# Side-chain replacements in a minibinder against the ATP synthase epsilon chain

The target is the ATP synthase epsilon chain.

Target sequence: MRLSIVTPLSVVVDEEMESLRAEDISGSFGILPGHAAFLTSLAISVVSWRTTQKKLRFCAVRGGVLTVSDGKSVAIASREAVPGDDLATLDQTVLARFRADLEVERTEHTESTMLQINAVRQLVSRLRPRVGLGSLG

Starting binder sequence: SRYPIGIQIKDRKTGKLVEALFAFNMEPEYDEENMIFHYKLIDVKGKDQSAILQLTEEPKYYKLGDAIVFTFYYKDKNGNDRAMSIAIQ

Structure prediction before any mutation:
């Protein structure tokens, strides 16, 4: 099963794997070969996978989106991704930095955040299900 | 700033995945009167994936953690019914 992790700057991970663990809003989950097509939003977390050589590898992700193609591949797109050899080090240092950077971004990038919100609101307002006697889609 | 965008295109009858791609920016427009979804998008491989979709029904959305997922329904160039799901974080 092929794993790729990409950022705007580079392909951070591109290798074969046997299993993957990741985290979304529902908590920790695993992906094995033959997993059905799946789309989710990742938390600020450490992604871990076992290589075909039975090695355990790690990558910290600053949120992102994860796609599983029908038992063939897992692809992750994230704003920032940092591979590392030690889960505890990634969690204590890299994830702490990601959470701090997110707070700074929310305060410093109010205009950019408002632009994204306005685009999403425009789509949501046009796509909103009717309330009451209308069809629910 | 750039934000992660995940896209899955499925066959609507079988639910089989047809295509998956990623991007870090999108400029969407929705013409509700004509049911036309237009977007500009460069994928993570640098390929222009921009499109104009004539929708076959009203699109749907739901919240998924820090993302919103939109689903757009259309016929492709071969007449196949497609469902395109777009997750934007």
């Amino acid at each position: 099963m092929r794993l790729s992790i990409v950022t705007p700057l580079s392909v951070v991970v591109d290798e074969e794997m046997e299993s993957l663990r990741a985290e979304d809003i529902s908590g920790s989950f695993g992906i094995l070969p033959g997993h059905a097509a799946f789309l989710t939003s990742l938390a600020i977390s450490v992604v871990s996978w076992r290589t075909t050589q039975k090695k355990l590898r790690f990558c910290a992700v600053r949120g992102g989106v994860l796609t599983v193609s029908d038992g063939k591949s897992v692809a992750i797109a994230s704003r920032e991704a940092v591979p590392g050899d030690d889960l505890a080090t990634l969690d204590q240092t890299v994830l702490a930095r990601f959470r701090a950077d997110l707070e700074v971004e929310r305060t410093e990038h109010t205009e950019s955040t408002m632009l994204q919100i306005n685009a999403v609101r425009q789509l949501v307002s046009r796509l909103r299900p009717r309330v009451g006697l209308g069809s629910l889609g | 700033s750039r934000y992660p965008i995940g896209i899955q295109i499925k066959d609507r009858k079988t639910g089989k995945l047809v295509e998956a791609l990623f991007a870090f920016n999108m400029e969407p427009e929705y013409d509700e009167e004509n049911m036309i979804f237009h977007y500009k998008l460069i994928d993570v491989k640098g390929k222009d994936q921009s499109a104009i979709l004539q929708l076959t029904e009203e699109p749907k959305y739901y919240k998924l953690g820090d993302a919103i997922v939109f689903t757009f329904y259309y016929k492709d160039k071969n007449g196949n019914d497609r469902a395109m799901s777009i997750a934007i974080q």

Nothing here is measured experimentally: all structures and effects on binding are computational predictions.

## Q89L

Replacing binder Q89 with leucine leaves the ranking about level with the starting design. The glutamine hydrogen-bonds to target S41 and the backbone of L42 and G64, whereas leucine only rests against G63 and G64. Elsewhere, binder E58 reaches target R128, and binder K60 and Y61 reach target R130, which may offset the missing bonds. The starting design remains the parent, the best design so far and the basis for the next variant.

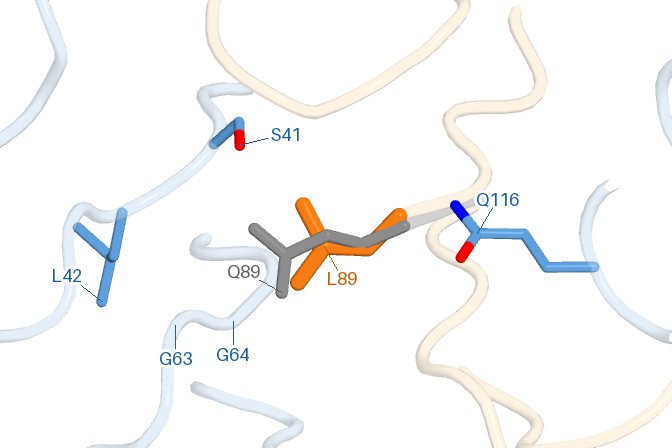
Q89L beside target S41, L42, G63, G64 and Q116, with the old side chain gray, the new one orange and target residues blue. Dashes in these pictures mark polar contacts in a single prediction; a bond that most other predictions lack is treated as absent in the text.

## F24E

F24E ranks far worse than the parent. From a binder loop, F24 lies against target V6, T7, P8, A77 and S78, a patch of small, uncharged side chains. Glutamate removes the ring and brings a charge that is probably costly to bury there. The variant has no reliable modelled placement, so this reasoning rests on the parent's contacts.

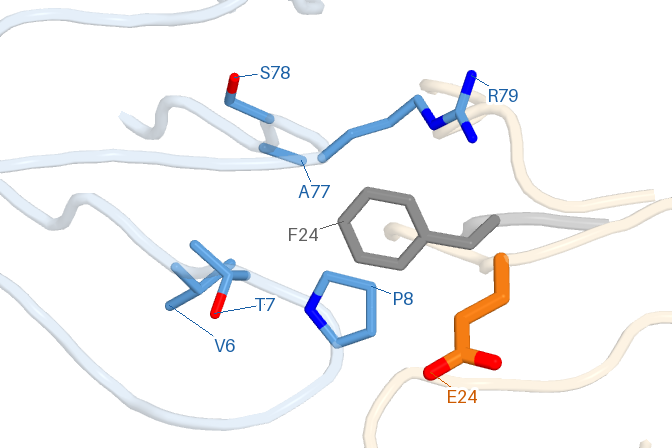
F24E with target V6, T7, P8, A77, S78 and R79.

## F24I and F72H

Together, F24I and F72H give a large predicted loss. Isoleucine lacks the flat face that F24 offers the patch around target P8, and histidine is more polar than binder F72, which touches target L127. Either could weaken nonpolar packing, but the new contacts are uncertain and the two effects cannot be separated.

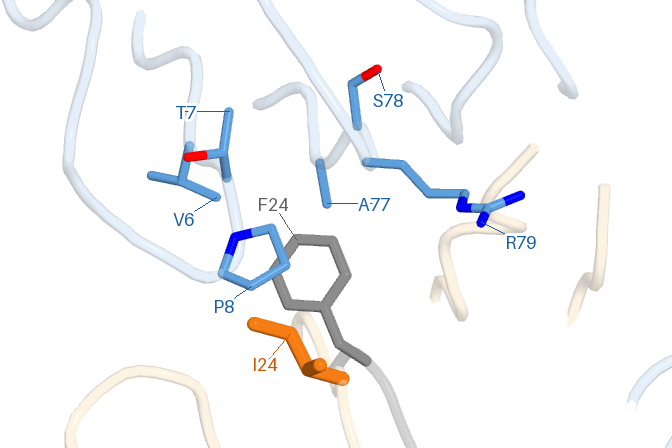
F24I laid onto the parent's pose, near target V6, T7, P8, A77, S78 and R79.

## Q8F and F72Y

The variant carrying Q8F and F72Y ranks about the same as the parent and is not kept. Binder Q8 hydrogen-bonds to the backbone of target F38 and V68; phenylalanine exchanges those bonds for packing against A37, F38 and L39. Binder Y72 retains the contact with target L127 and adds a hydrogen bond to its backbone. These changes, along with shifts around target L123, may roughly cancel.

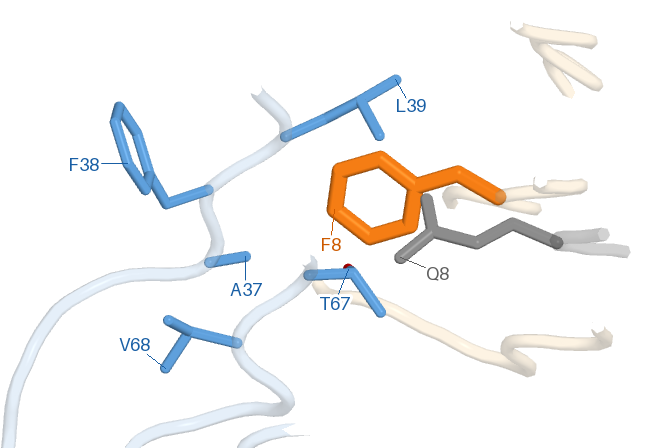
Q8F among target A37, F38, L39, T67 and V68.

## P4L and F24Y

With P4L and F24Y, the design ranks lower. Binder P4 nestles against target G64, V65, A77, S78 and R79, next to the patch covered by binder F24. Leucine relaxes proline's backbone constraint, and tyrosine adds a hydroxyl to the ring. Both are larger than what they replace and might crowd this surface, although no dependable structure shows it.

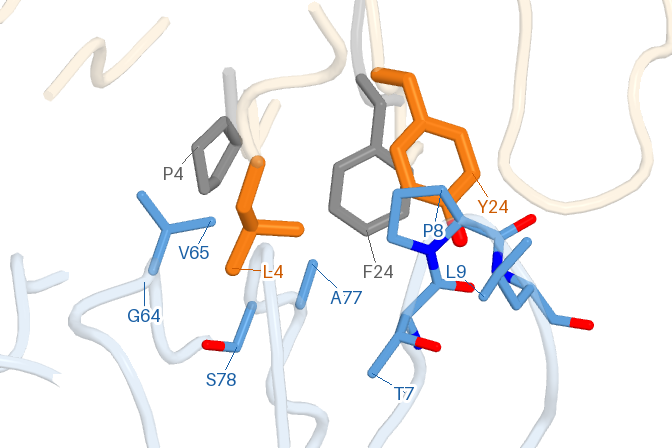
P4L and F24Y laid onto the parent's pose, with target T7, P8, L9, G64, V65, A77 and S78.

## P59A

P59A alone produces a large predicted loss. In the parent, this loop proline touches target L127; with alanine, the binder cannot be placed with confidence. So modest a contact hardly explains the size of the effect. Proline may also shape the loop leading into the strand that carries binder Y61 toward target R128.

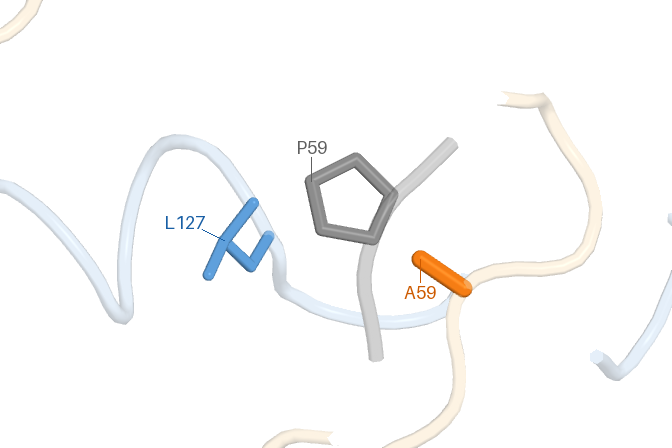
P59A laid onto the parent's pose, beside target L127.

## F24Y

On its own, F24Y ranks worse, so it can cause a loss without P4L. The ring that meets target V6, T7, P8, A77 and S78 is retained, yet the modelled binding arrangement becomes uncertain. Aromatic character appears insufficient: the added hydroxyl may lack either room or a hydrogen-bond partner.

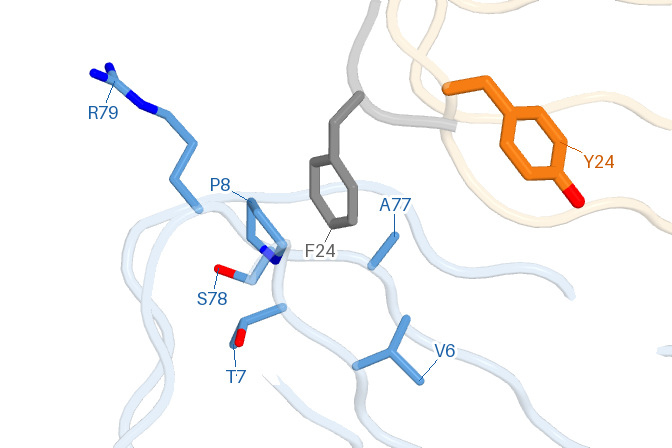
F24Y laid onto the parent's pose, with target V6, T7, P8, A77, S78 and R79.

## Y3Q and D66E

Combining Y3Q with D66E brings a predicted loss. Both are binder loop positions, with Y3 leaning on target Q116 and D66 only grazing target S41. The missing aromatic surface might matter, as might the longer acid, but the variant yields no trustworthy contacts to tell them apart.

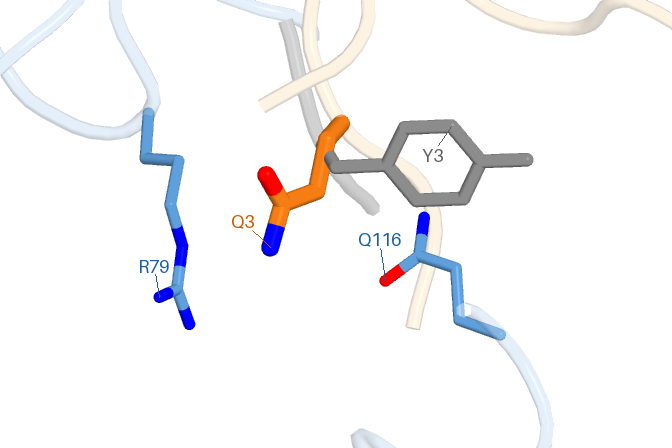
Y3Q near target R79 and Q116.

## R2E

The charge reversal R2E ranks lower than the parent, which is still the starting design. Binder R2 lies against target P8 without forming a salt bridge, and where glutamate would sit is unresolved. The shorter side chain may cover the proline less well, or its negative charge may be unfavorable here.

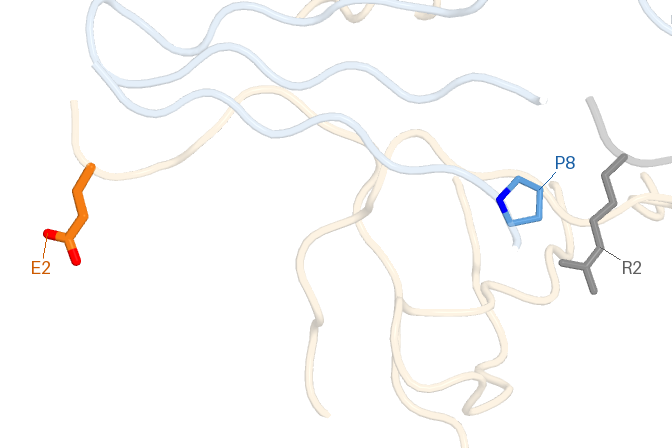
R2E laid onto the parent's pose, beside target P8.

## K60E

K60E ranks better and becomes the new parent. Lysine at this binder strand position has no lasting target contact, whereas glutamate lies along target R130 and forms a salt bridge with it. The neighbors join in: binder Y61 makes backbone-to-backbone hydrogen bonds with target R128 and R130, and binder Y62 also meets R130. A likely reading is that complementary charge draws this arginine-rich target loop alongside the binder strand.

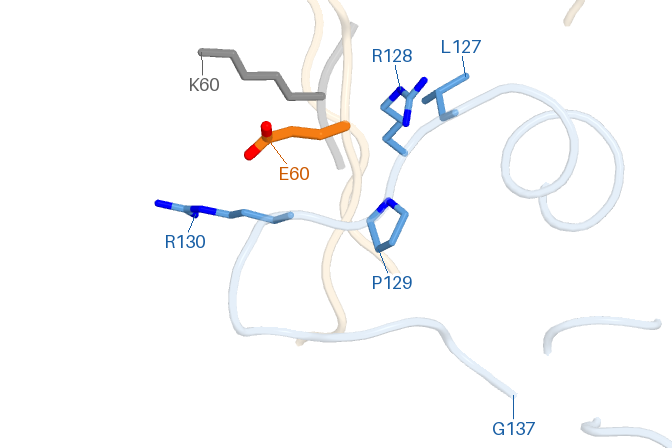
K60E with target L127, R128, P129, R130 and G137.

## L17Y and E60L

Against the new parent, L17Y with E60L ranks far lower. Leucine cannot keep the salt bridge from binder E60 to target R130, and tyrosine adds bulk where binder L17 meets target A37 and S69. Removing the acid is a plausible cause, but the complex is not reliably modelled and L17Y may contribute.

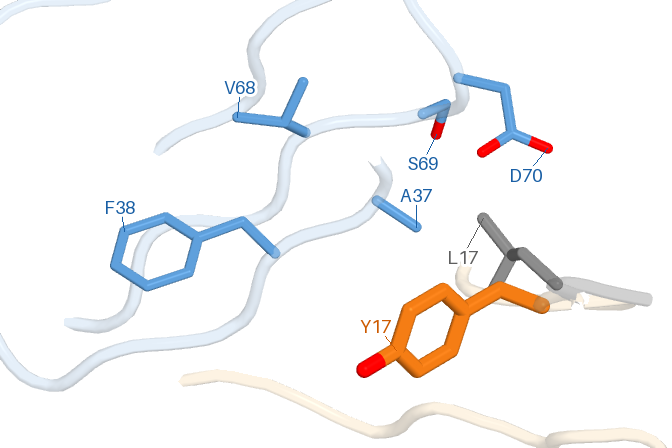
L17Y laid onto the parent's pose, near target A37, F38, V68, S69 and D70.

## F22Y and F24I

A large predicted loss follows from F22Y together with F24I. In the parent, binder F22 covers target T67, A75 and A77, while binder F24 covers the adjoining patch, which shares A77. Making one ring more polar and removing the other may disrupt a continuous packing surface. No clear placement emerges to show which matters more.

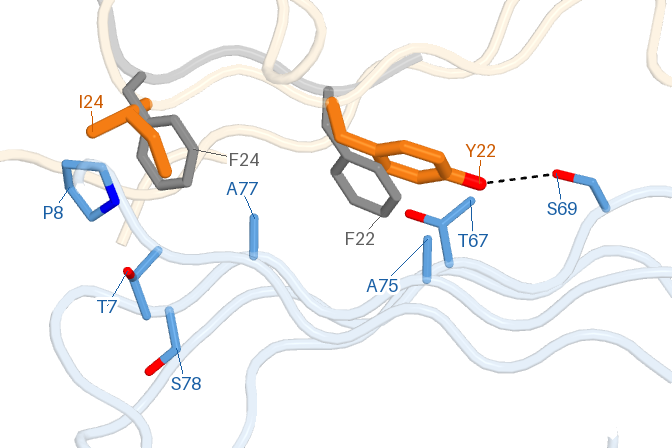
F22Y and F24I with target T7, P8, T67, S69, A75, A77 and S78.

## F22M and Y62E

The pair F22M and Y62E ranks far higher, and both replacements join K60E in the parent. Where phenylalanine touches target T67, A75 and A77, methionine reaches V65, A75, I76 and A77; its flexible, nonpolar chain may follow these strands more closely.

At binder position 62, tyrosine's packing against target R130 and L133 gives way to a glutamate that both touches R130 and forms a salt bridge with it. Alternate residues of a strand point the same way, so binder E60 and E62 can share that arginine. Neither replacement is tried alone, so the gain belongs to the pair.

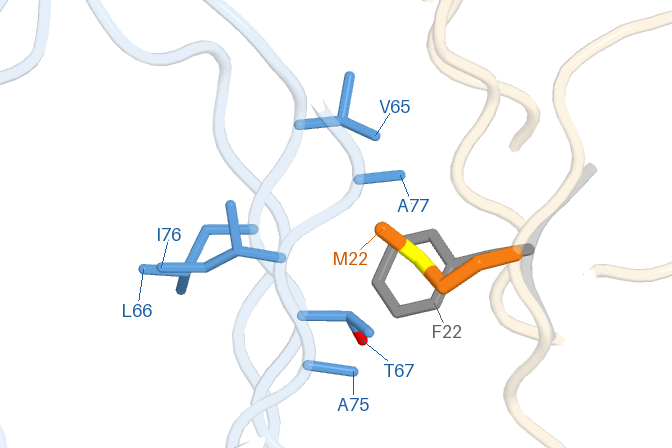
F22M against target V65, L66, T67, A75, I76 and A77.

## E58D and F70M

E58D with F70M makes no appreciable difference to the ranking, and the parent stays. Binder E58 forms a salt bridge with target R128, which the shorter aspartate scarcely reaches. Binder M70 keeps the contacts of F70 with target L123, V124 and L127 but misses V120. New contacts may compensate, as binder N25 hydrogen-bonds to target Q116 and binder Y30 meets target L123.

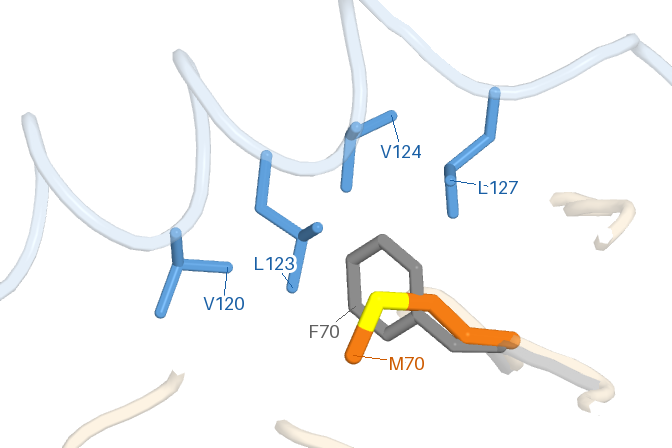
F70M beside target V120, L123, V124 and L127.

## R2D and L64Q

The variant with R2D and L64Q ranks far worse. Binder position 2 leaves target P8 and only brushes Q116, while position 64 gives up target T40 and finds no stable partner. Both replacements reduce the nonpolar surface available for packing, which could explain the loss, though their shares are unknown.

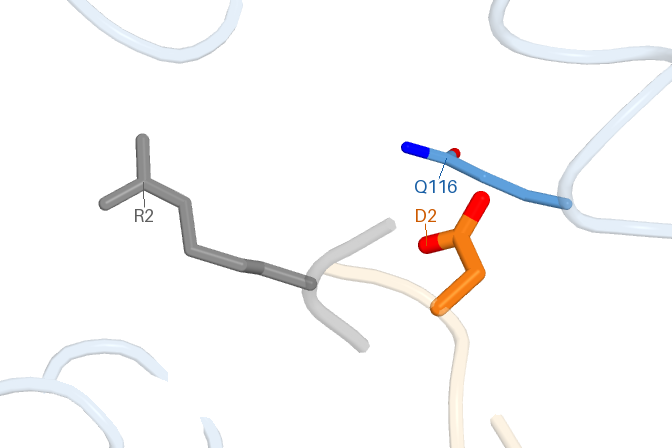
R2D near target Q116, with the parent laid onto the variant's pose.

## F24R

F24R is a large predicted loss. The parent's ring still covers target V6, T7, P8, A77 and S78, and with arginine no convincing arrangement is found. Since glutamate and tyrosine also rank lower here, the patch seems to prefer a wholly nonpolar ring to a hydroxyl or a charge of either sign.

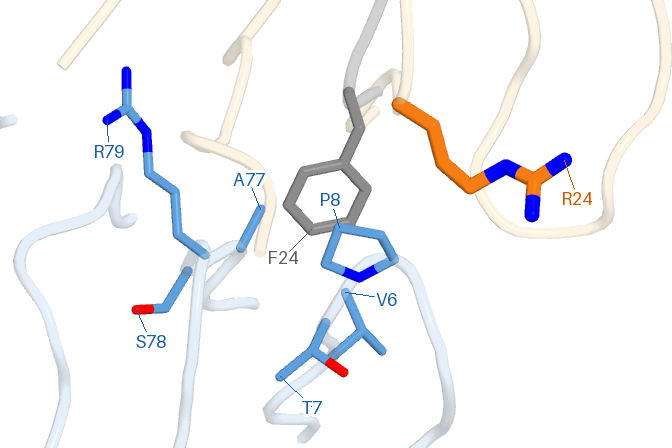
F24R laid onto the parent's pose, with target V6, T7, P8, A77, S78 and R79.

## M22Y and E58W

Introducing M22Y and E58W makes the design rank far lower. Binder Y22 hydrogen-bonds to target T67 and touches A75, but loses methionine's contacts with V65, I76 and A77. Binder W58 rests on target R128 without the former salt bridge. Because an earlier variant gives up that bridge and holds its rank, poorer packing at position 22 is a reasonable suspect, although tryptophan's bulk could also hurt.

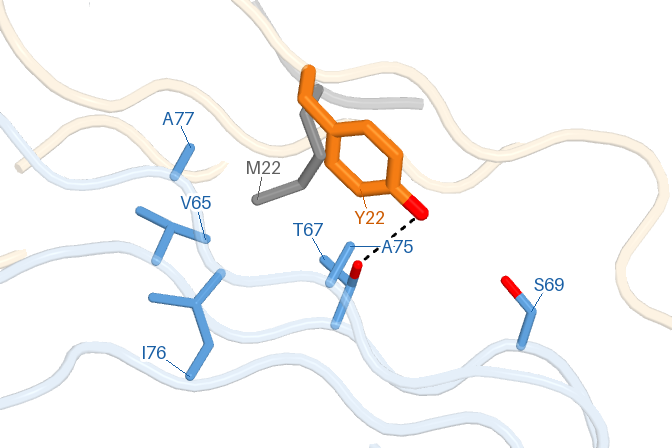
M22Y among target V65, T67, S69, A75, I76 and A77.

## H38S and E60D

H38S with E60D gives a predicted gain, and both are kept. Binder position 38 makes no persistent target contact as either histidine or serine, and D60 preserves the packing and salt bridge with target R130. Elsewhere, binder T71 gains a hydrogen bond to target R130, binder F72 meets target L127, and binder Q89 gains a backbone hydrogen bond to target R79, while binder I68 loses target V124. The shorter acid may reposition the arginine favorably, but an indirect effect of S38 is also possible.

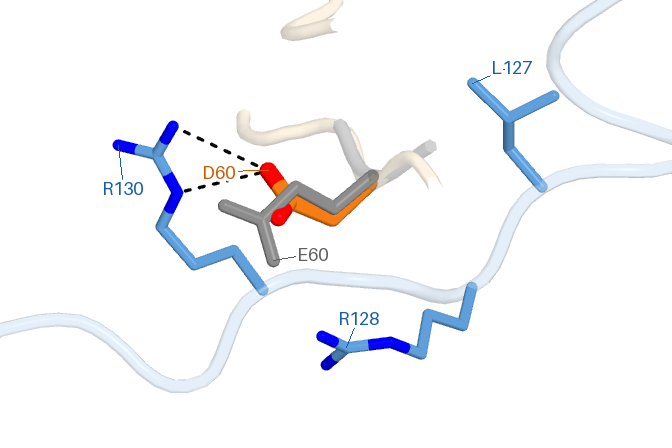
E60D with target L127, R128 and R130.

## R2M and F24H

R2M combined with F24H ranks far worse and is set aside. In the parent, binder R2 and F24 both touch target P8, so the replacements alter the same region. Histidine's smaller, more polar ring may suit it poorly, in line with other variants at position 24. The new contacts are unresolved, and the role of R2M remains open.

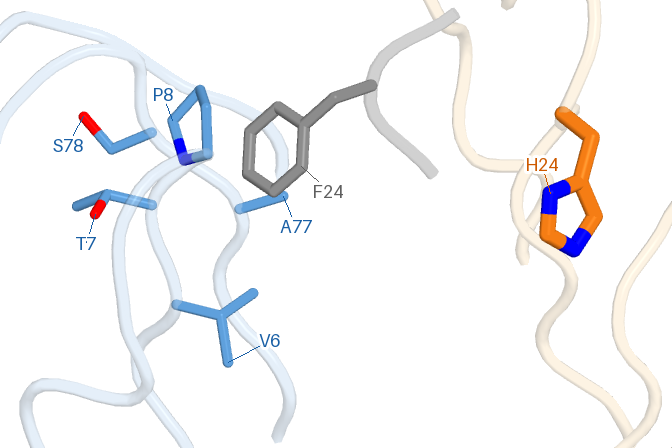
F24H laid onto the parent's pose, near target V6, T7, P8, A77 and S78.

## The design with F22M, H38S, K60D and Y62E

The best design overall carries F22M, H38S, K60D (by way of K60E) and Y62E. It ranks far better than the start, and its interface is predicted with confidence.

Final binder sequence: SRYPIGIQIKDRKTGKLVEALMAFNMEPEYDEENMIFSYKLIDVKGKDQSAILQLTEEPDYEKLGDAIVFTFYYKDKNGNDRAMSIAIQ

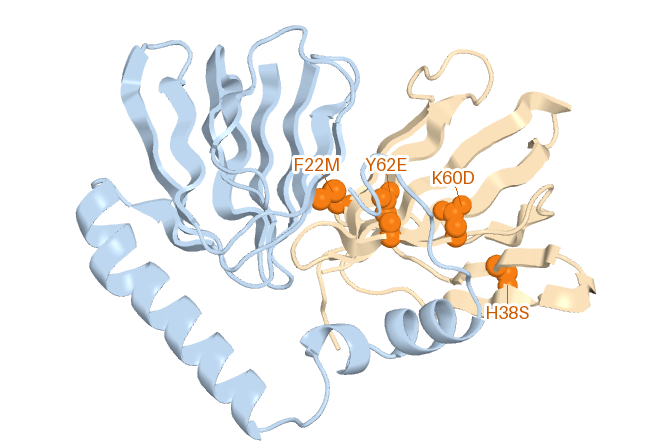
The whole final complex, with the target pale blue, the binder pale orange and side chains that differ from the start as orange spheres.

## What this target wants from a binder

The predictions favor close, nonpolar cover over the target's strands. Binder F24 covers the patch around target P8 and A77, and every variant that replaces it ranks lower. Beside it, binder P4 and M22 both meet target V65 and A77. Methionine at position 22 is part of the largest predicted gain, whereas tyrosine there appears only in pairs that lose heavily.

Opposite target R130, the predictions favor acids at binder positions 60 and 62, with Y61 between them pairing its backbone with the target loop. The evidence is cleanest for position 60, where glutamate alone improves on lysine; D60 and E62 each arrive with another replacement.

Around target L123, V124 and L127, the favored design presents nonpolar side chains, including binder P59, F70 and F72. The proline is worth preserving, while methionine at 70 and tyrosine at 72 are tolerated in their paired variants. The hydrogen bonds of binder Q8 and Q89 likewise appear exchangeable for other contacts.

The predictions argue against charged or polar groups at binder position 24, alanine at 59 and an acid at 2. With less certainty, they also discourage removing the acid at 60 or giving up the packing of binder Y3 and L64.